The binder, a nanobody, covered a mostly helical surface of a heavy metal transporter from Bacteroidota. This surface comprised two helical stretches and nearby loop residues, and it mixed aliphatic side chains with histidines and charged groups.

Target sequence, possibly a single domain of the transporter: MKTNIIVENLKCNGCANTIRKDVGHLPGVEAVEVNVNSGCVTITHSHEAVALAVRAKLMHLGYPEVDSVHGVSKLALNARSYVSCAVGKMS

Starting nanobody sequence: QVQLQESGGGLVQAGGSLRLSCAVSGITASDADMYWYRQAPGKQRELVAIIFDDDKIFYADSAKGRFTISRDNTKNTVYLQMDNLKPEDTAVYYCNAQYDYRNYWGQGTQVTVSS

All structures and outcomes were computed, with each variant judged from its modelled interface and none by experiment. Residues were numbered sequentially along each chain, not by an antibody scheme. Each variant was made from the parent sequence, meaning the best design up to that point.

## Variant 1

D54V, N96T and Y101I together lowered predicted affinity sharply. In the parent sequence, D54 in CDR2 had hydrogen-bonded to target H60, while in CDR3, N96 had grazed target P27 and Y101 had rested against target K21 and H25. The variant could not be placed reliably on the target, so the loss could not be traced to any one contact.

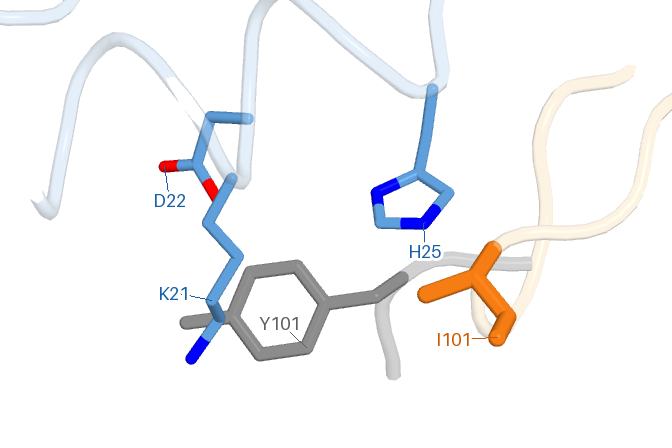
Y101I is shown near target K21, D22 and H25, with the old side chain gray, the new one orange and target residues blue. Each close-up shows one of several predicted models, with close polar atoms joined by dashes; the text counts only contacts that most of the models share.

## Variant 2

With D33E in CDR1 and F52W in CDR2, predicted affinity rose. The longer glutamate kept the salt bridge to target K57. Tryptophan preserved the phenylalanine's packing against target H60 and also reached target A56. The larger ring may have covered the helix more fully, although neither substitution was tested alone. Both were carried forward.

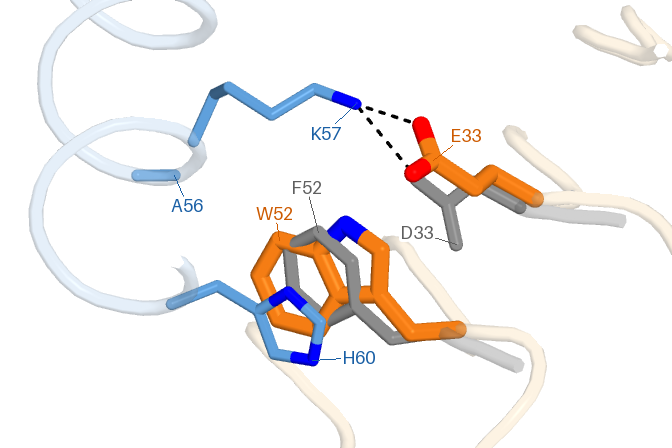
F52W and D33E are shown beside target A56, K57 and H60.

## Variant 3

Combining Y35R, F58M and N103S caused a steep fall in predicted affinity. Binder Y35 had lain against target L26, binder F58 against target L52 and A56, and binder N103 had hydrogen-bonded to the backbone of target H25. No dependable binding mode emerged. Removing two aromatic rings from nonpolar contacts, and replacing one with a charge, was a plausible cause.

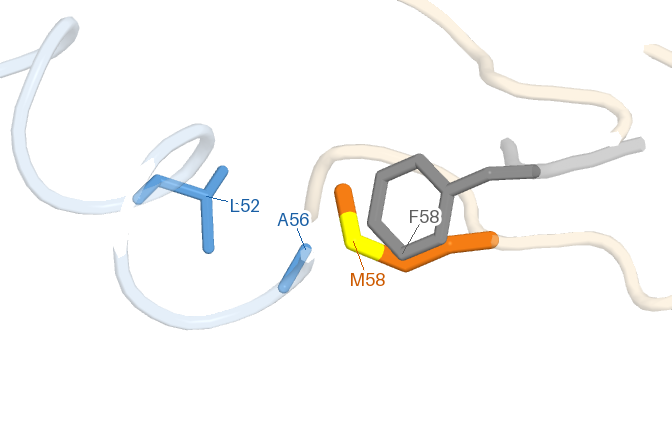
F58M is shown with target L52 and A56.

## Variant 4

The substitutions E33D, W52N and N96W greatly reduced predicted affinity. The model gave no trustworthy complex. Aspartate at binder position 33 had already paired with target K57 in the starting design, which made the other changes likelier causes. W52N removed the ring covering target A56 and H60, and N96W may have crowded target P27.

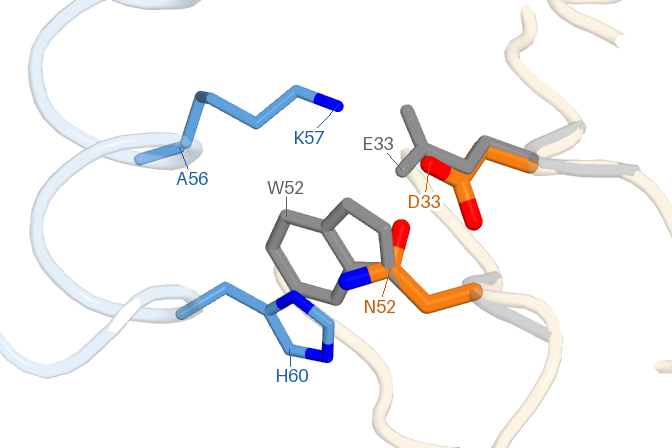
W52N and E33D are shown near target A56, K57 and H60, with the variant superimposed on the earlier design's pose.

## Variant 5

Y101L left predicted affinity essentially unchanged. Leucine packed against target K21 and H25 as tyrosine had, suggesting that this CDR3 contact needed neither the ring nor its hydroxyl. The parent sequence kept Y101.

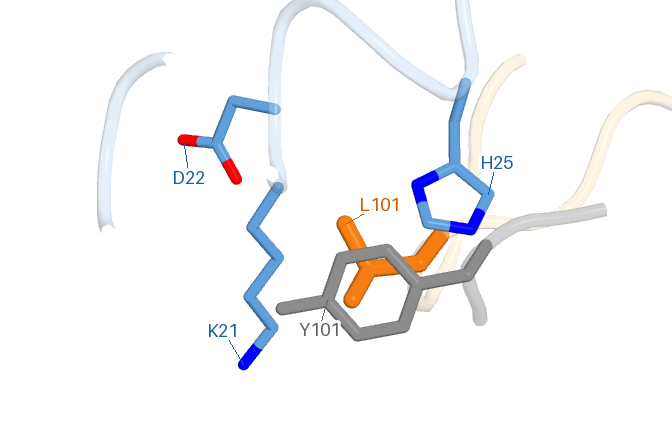
Y101L is shown beside target K21, D22 and H25.

## Variant 6

When F58Y was paired with N103K, predicted affinity fell markedly. Tyrosine maintained the packing on target L52 and A56. Lysine, however, lost the asparagine's hydrogen bond to the target H25 backbone and only brushed target H25, L26 and P27. The contacts thus pointed to N103K, though a cost from the added hydroxyl at binder position 58 could not be excluded.

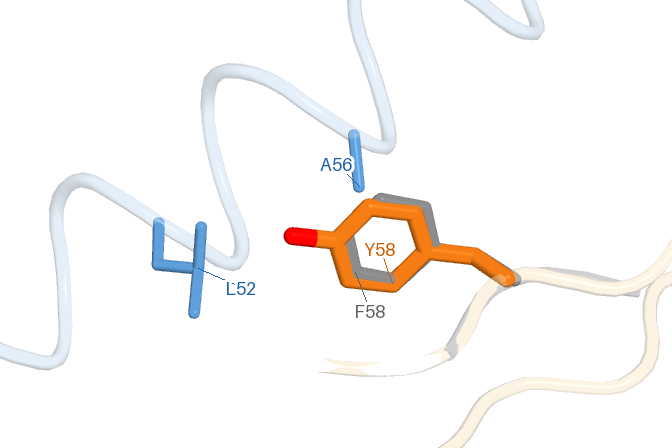
F58Y is shown next to target L52 and A56.

## Variant 7

Y101G made no appreciable difference to predicted affinity. Glycine gave up the packing on target K21 and kept only marginal contact with target H25. The tyrosine side chain therefore seemed to contribute little net benefit in this background, despite lying at the interface. The substitution was not adopted.

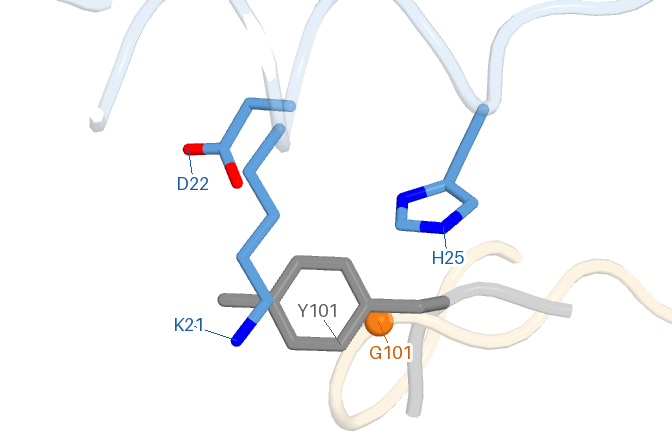
Y101G is shown with target K21, D22 and H25.

## Variant 8

N96I alone lowered predicted affinity. Isoleucine, like asparagine, made only glancing contact with target P27, but two framework contacts disappeared: the backbone hydrogen bond from binder R45 to target H47, and the packing of binder W105 on target P27. A side chain branched close to the backbone may have fitted poorly here and disturbed the seating of the framework.

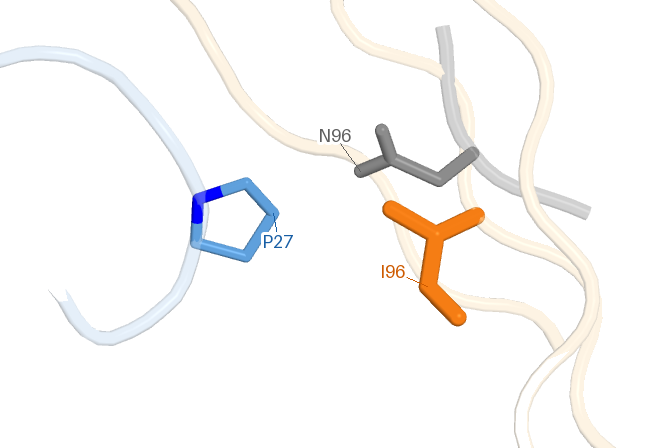
N96I is shown beside target P27.

## Variant 9

Q98Y, in CDR3, raised predicted affinity. Glutamine had hydrogen-bonded to the backbone of target H25 and touched target L26. Tyrosine instead lay against H25 and formed a hydrogen bond to target D22. A ring on the histidine and a hydroxyl within reach of the aspartate apparently outweighed the losses, which included the packing of binder Y101 on target H25 and of binder N103 on target P27. Y98 entered the parent sequence.

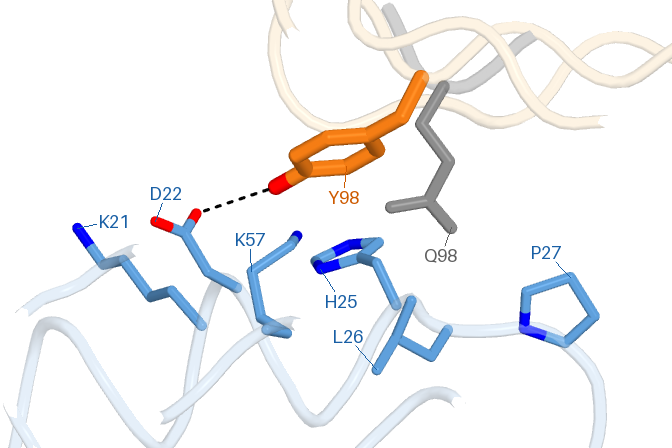
Q98Y is shown among target K21, D22, H25, L26, P27 and K57.

## Variant 10

Y35H, Y98H and Y101F produced a large drop in predicted affinity. Histidine at binder position 35 scarcely reached target L26, and histidine at 98 bonded to the target H25 backbone instead of target D22. Binder F101 still packed on target K21 and H25, while target P27 lost contact with binder Y37 and regained it with binder N103. Given the earlier tolerance at position 101, the two shorter histidines were the more probable cause.

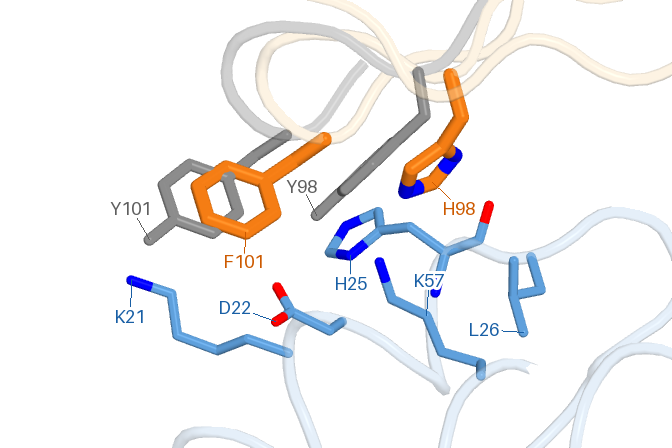
Y98H and Y101F are shown with target K21, D22, H25, L26 and K57.

## Variant 11

After the single substitution D54G, predicted affinity fell steeply. The aspartate had both packed against and hydrogen-bonded to target H60, whereas glycine made no stable contact, and nearby binder K56 also came away from H60. Beyond these contacts, the cost may have reflected a more flexible CDR2 loop or the removal of a negative charge near a basic part of the target.

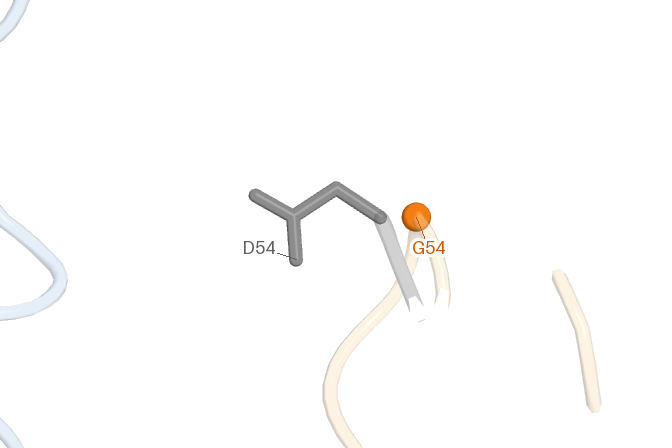
D54G is shown with the old binder overlaid on the new pose and no target residue close enough to be drawn.

## Variant 12

F58H with Y101E reduced predicted affinity. Glutamate gained a salt bridge to target K21, and binder W52 gained packing on target K57. However, the more polar histidine at binder position 58 touched target A56 only, binder L47 also lost target L52, and binder D54 separated from target H60. The new charge pair evidently did not make up for the poorer coverage of this helix.

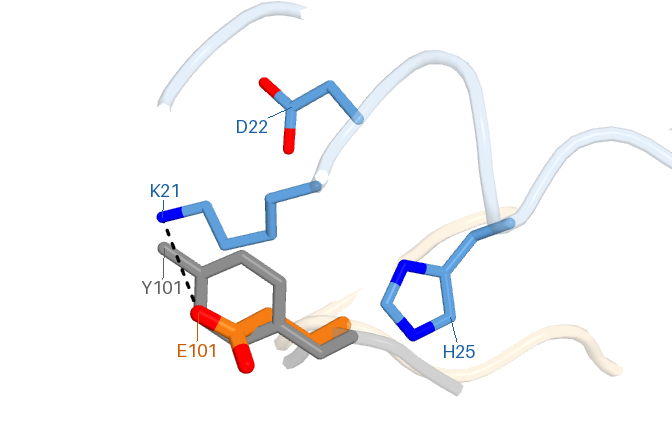
Y101E is shown near target K21, D22 and H25.

## Variant 13

Introducing W52Y and Y101G brought predicted affinity down. Binder Y52 stayed against target H60 but traded the tryptophan's packing on target A56 for a hydrogen bond to that residue's backbone. Binder G101 only skimmed target H25. Since Y101G had been neutral alone, albeit in an earlier parent sequence, the smaller ring at 52 was the likelier cause.

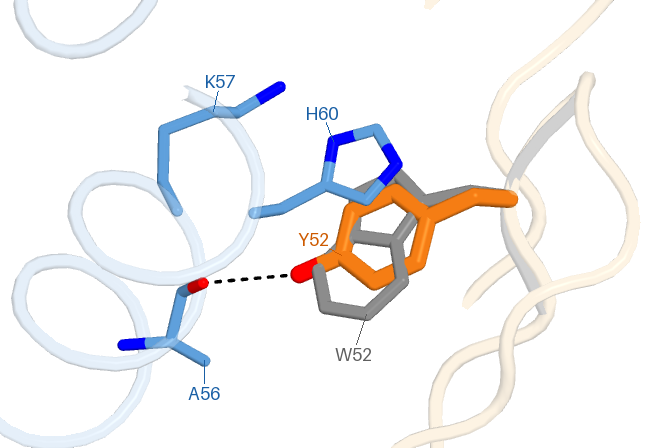
W52Y is shown with target A56, K57 and H60, with the old binder overlaid on the new pose.

## Variant 14

For Y35M with Y101H, predicted affinity dropped far below that of the parent sequence. Binder Y35 had covered target L26, and binder Y101 had contacted target K21 and H25, but the variant's placement was too uncertain to assign new contacts. Three different replacements of Y35 had now accompanied large losses, suggesting a need for this tyrosine, although none had been made in isolation.

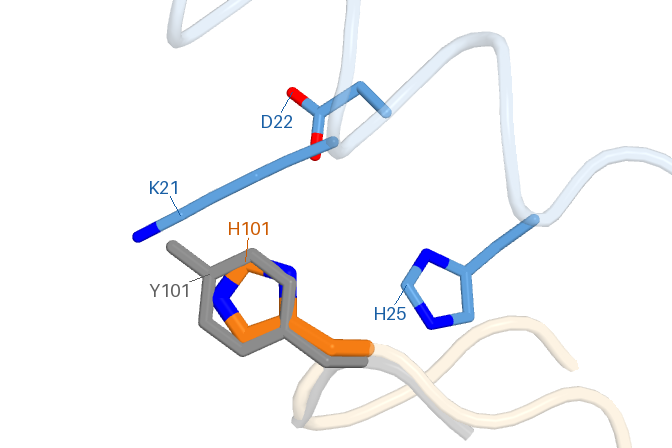
Y101H is shown near target K21, D22 and H25, with the variant superimposed on the earlier design's pose.

## Variant 15

N96Q and N103Y cut predicted affinity severely. Binder Q96 remained at the margin of target P27. Binder Y103 spread over target H25, L26 and P27 and hydrogen-bonded to target K57, but the asparagine's bond to the H25 backbone was gone. Binder Y35 and Y37 also lost their packing on target L26 and P27, respectively. The bulky ring may have gained its contacts by displacing more useful ones.

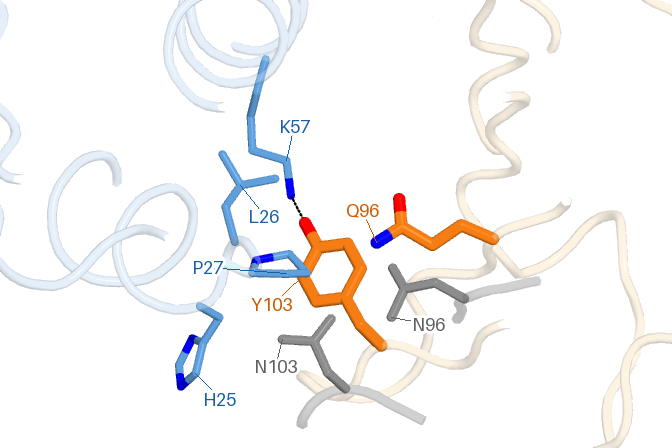
N103Y and N96Q are shown beside target H25, L26, P27 and K57.

## Variant 16

With I50R and Y98M, predicted affinity fell heavily. No reliable complex was obtained. Methionine could not have reproduced the hydroxyl bond from binder Y98 to target D22, and arginine put a long, charged side chain where binder I50 had lightly touched target A56. Either change could have been responsible.

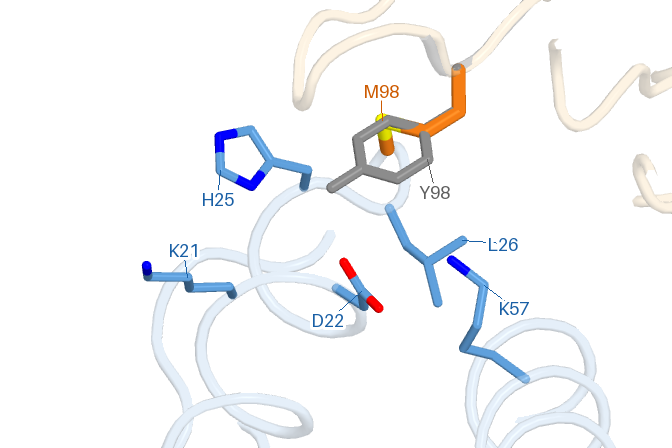
Y98M is shown with target K21, D22, H25, L26 and K57, with the variant placed on the earlier design's pose.

## Variant 17

I50L, in CDR2, lowered predicted affinity sharply. The isoleucine had made only slight contact with target A56, yet exchanging it for its isomer left the nanobody without a well-defined position on the target. The contacts did not explain this result. One possibility was that the shape of I50 supported neighbouring binder side chains such as W52 and F58.

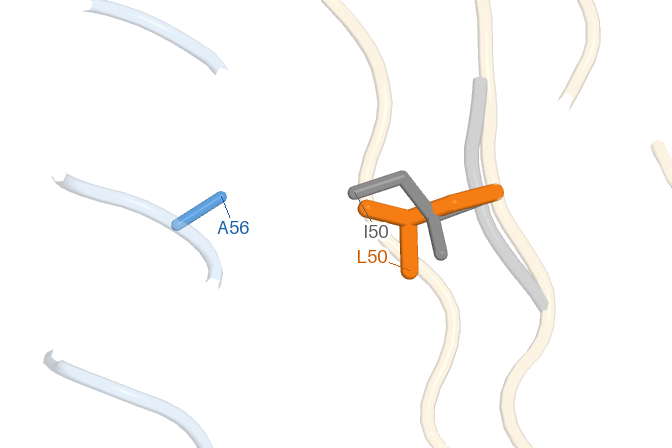
I50L is shown near target A56, with the variant placed on the earlier design's pose.

## Variant 18

T28I, N96M and Y99R together increased predicted affinity. Methionine packed against target P27, which asparagine had only grazed, while binder positions 28 and 99 made no persistent target contact before or after. Binder Y101 regained its packing on target H25. The flexible, unbranched methionine may have fitted where isoleucine had not, but its contribution was not isolated. Binder D54 and K56 lost their contacts with target H60, suggesting that the cost of D54G had involved more than those contacts. All three substitutions were retained.

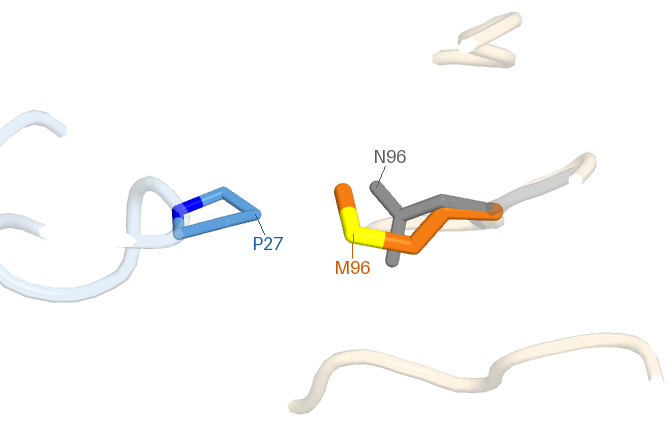
N96M is shown beside target P27, with the old binder overlaid on the new pose.

## Resulting design and interface preferences

Variant 18 was the best design overall, carrying T28I, D33E, F52W, N96M, Q98Y and Y99R. Its predicted affinity was far above that of the starting design, and its interface was modelled with moderate confidence.

Final nanobody sequence: QVQLQESGGGLVQAGGSLRLSCAVSGIIASDAEMYWYRQAPGKQRELVAIIWDDDKIFYADSAKGRFTISRDNTKNTVYLQMDNLKPEDTAVYYCMAYRDYRNYWGQGTQVTVSS

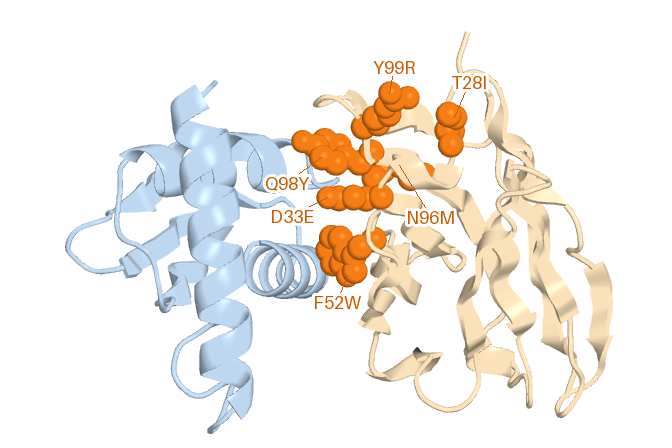
The whole final complex is shown with the target pale blue, the binder pale orange and side chains that differ from the start as orange spheres.

The predictions favored broad aromatic coverage of this target, supported by a few well-placed polar groups. Along the target helix bearing L52, A53, A56, K57 and H60, this meant a large ring at binder position 52, nonpolar side chains at 47 and 58, and an acid at 33 to pair with the lysine. Around target D22, H25, L26 and P27, it meant tyrosine at binder position 98 to span the aspartate and histidine, tyrosine at 35 over the leucine, and asparagine at 103 to bond to the backbone. Binder Y37, M96 and W105 covered the proline, and framework Q44 and R45 met target H47. Of the gains, only Q98Y was demonstrated alone.

Binder position 101 tolerated leucine or glycine, whereas the predictions favored leaving I50 and D54 intact despite their limited contact in the final complex. They disfavored isoleucine at 96 and, on the evidence of combined substitutions, replacement of Y35 or Y98, smaller residues at 52, more polar rings at 58, and long or bulky side chains at 103.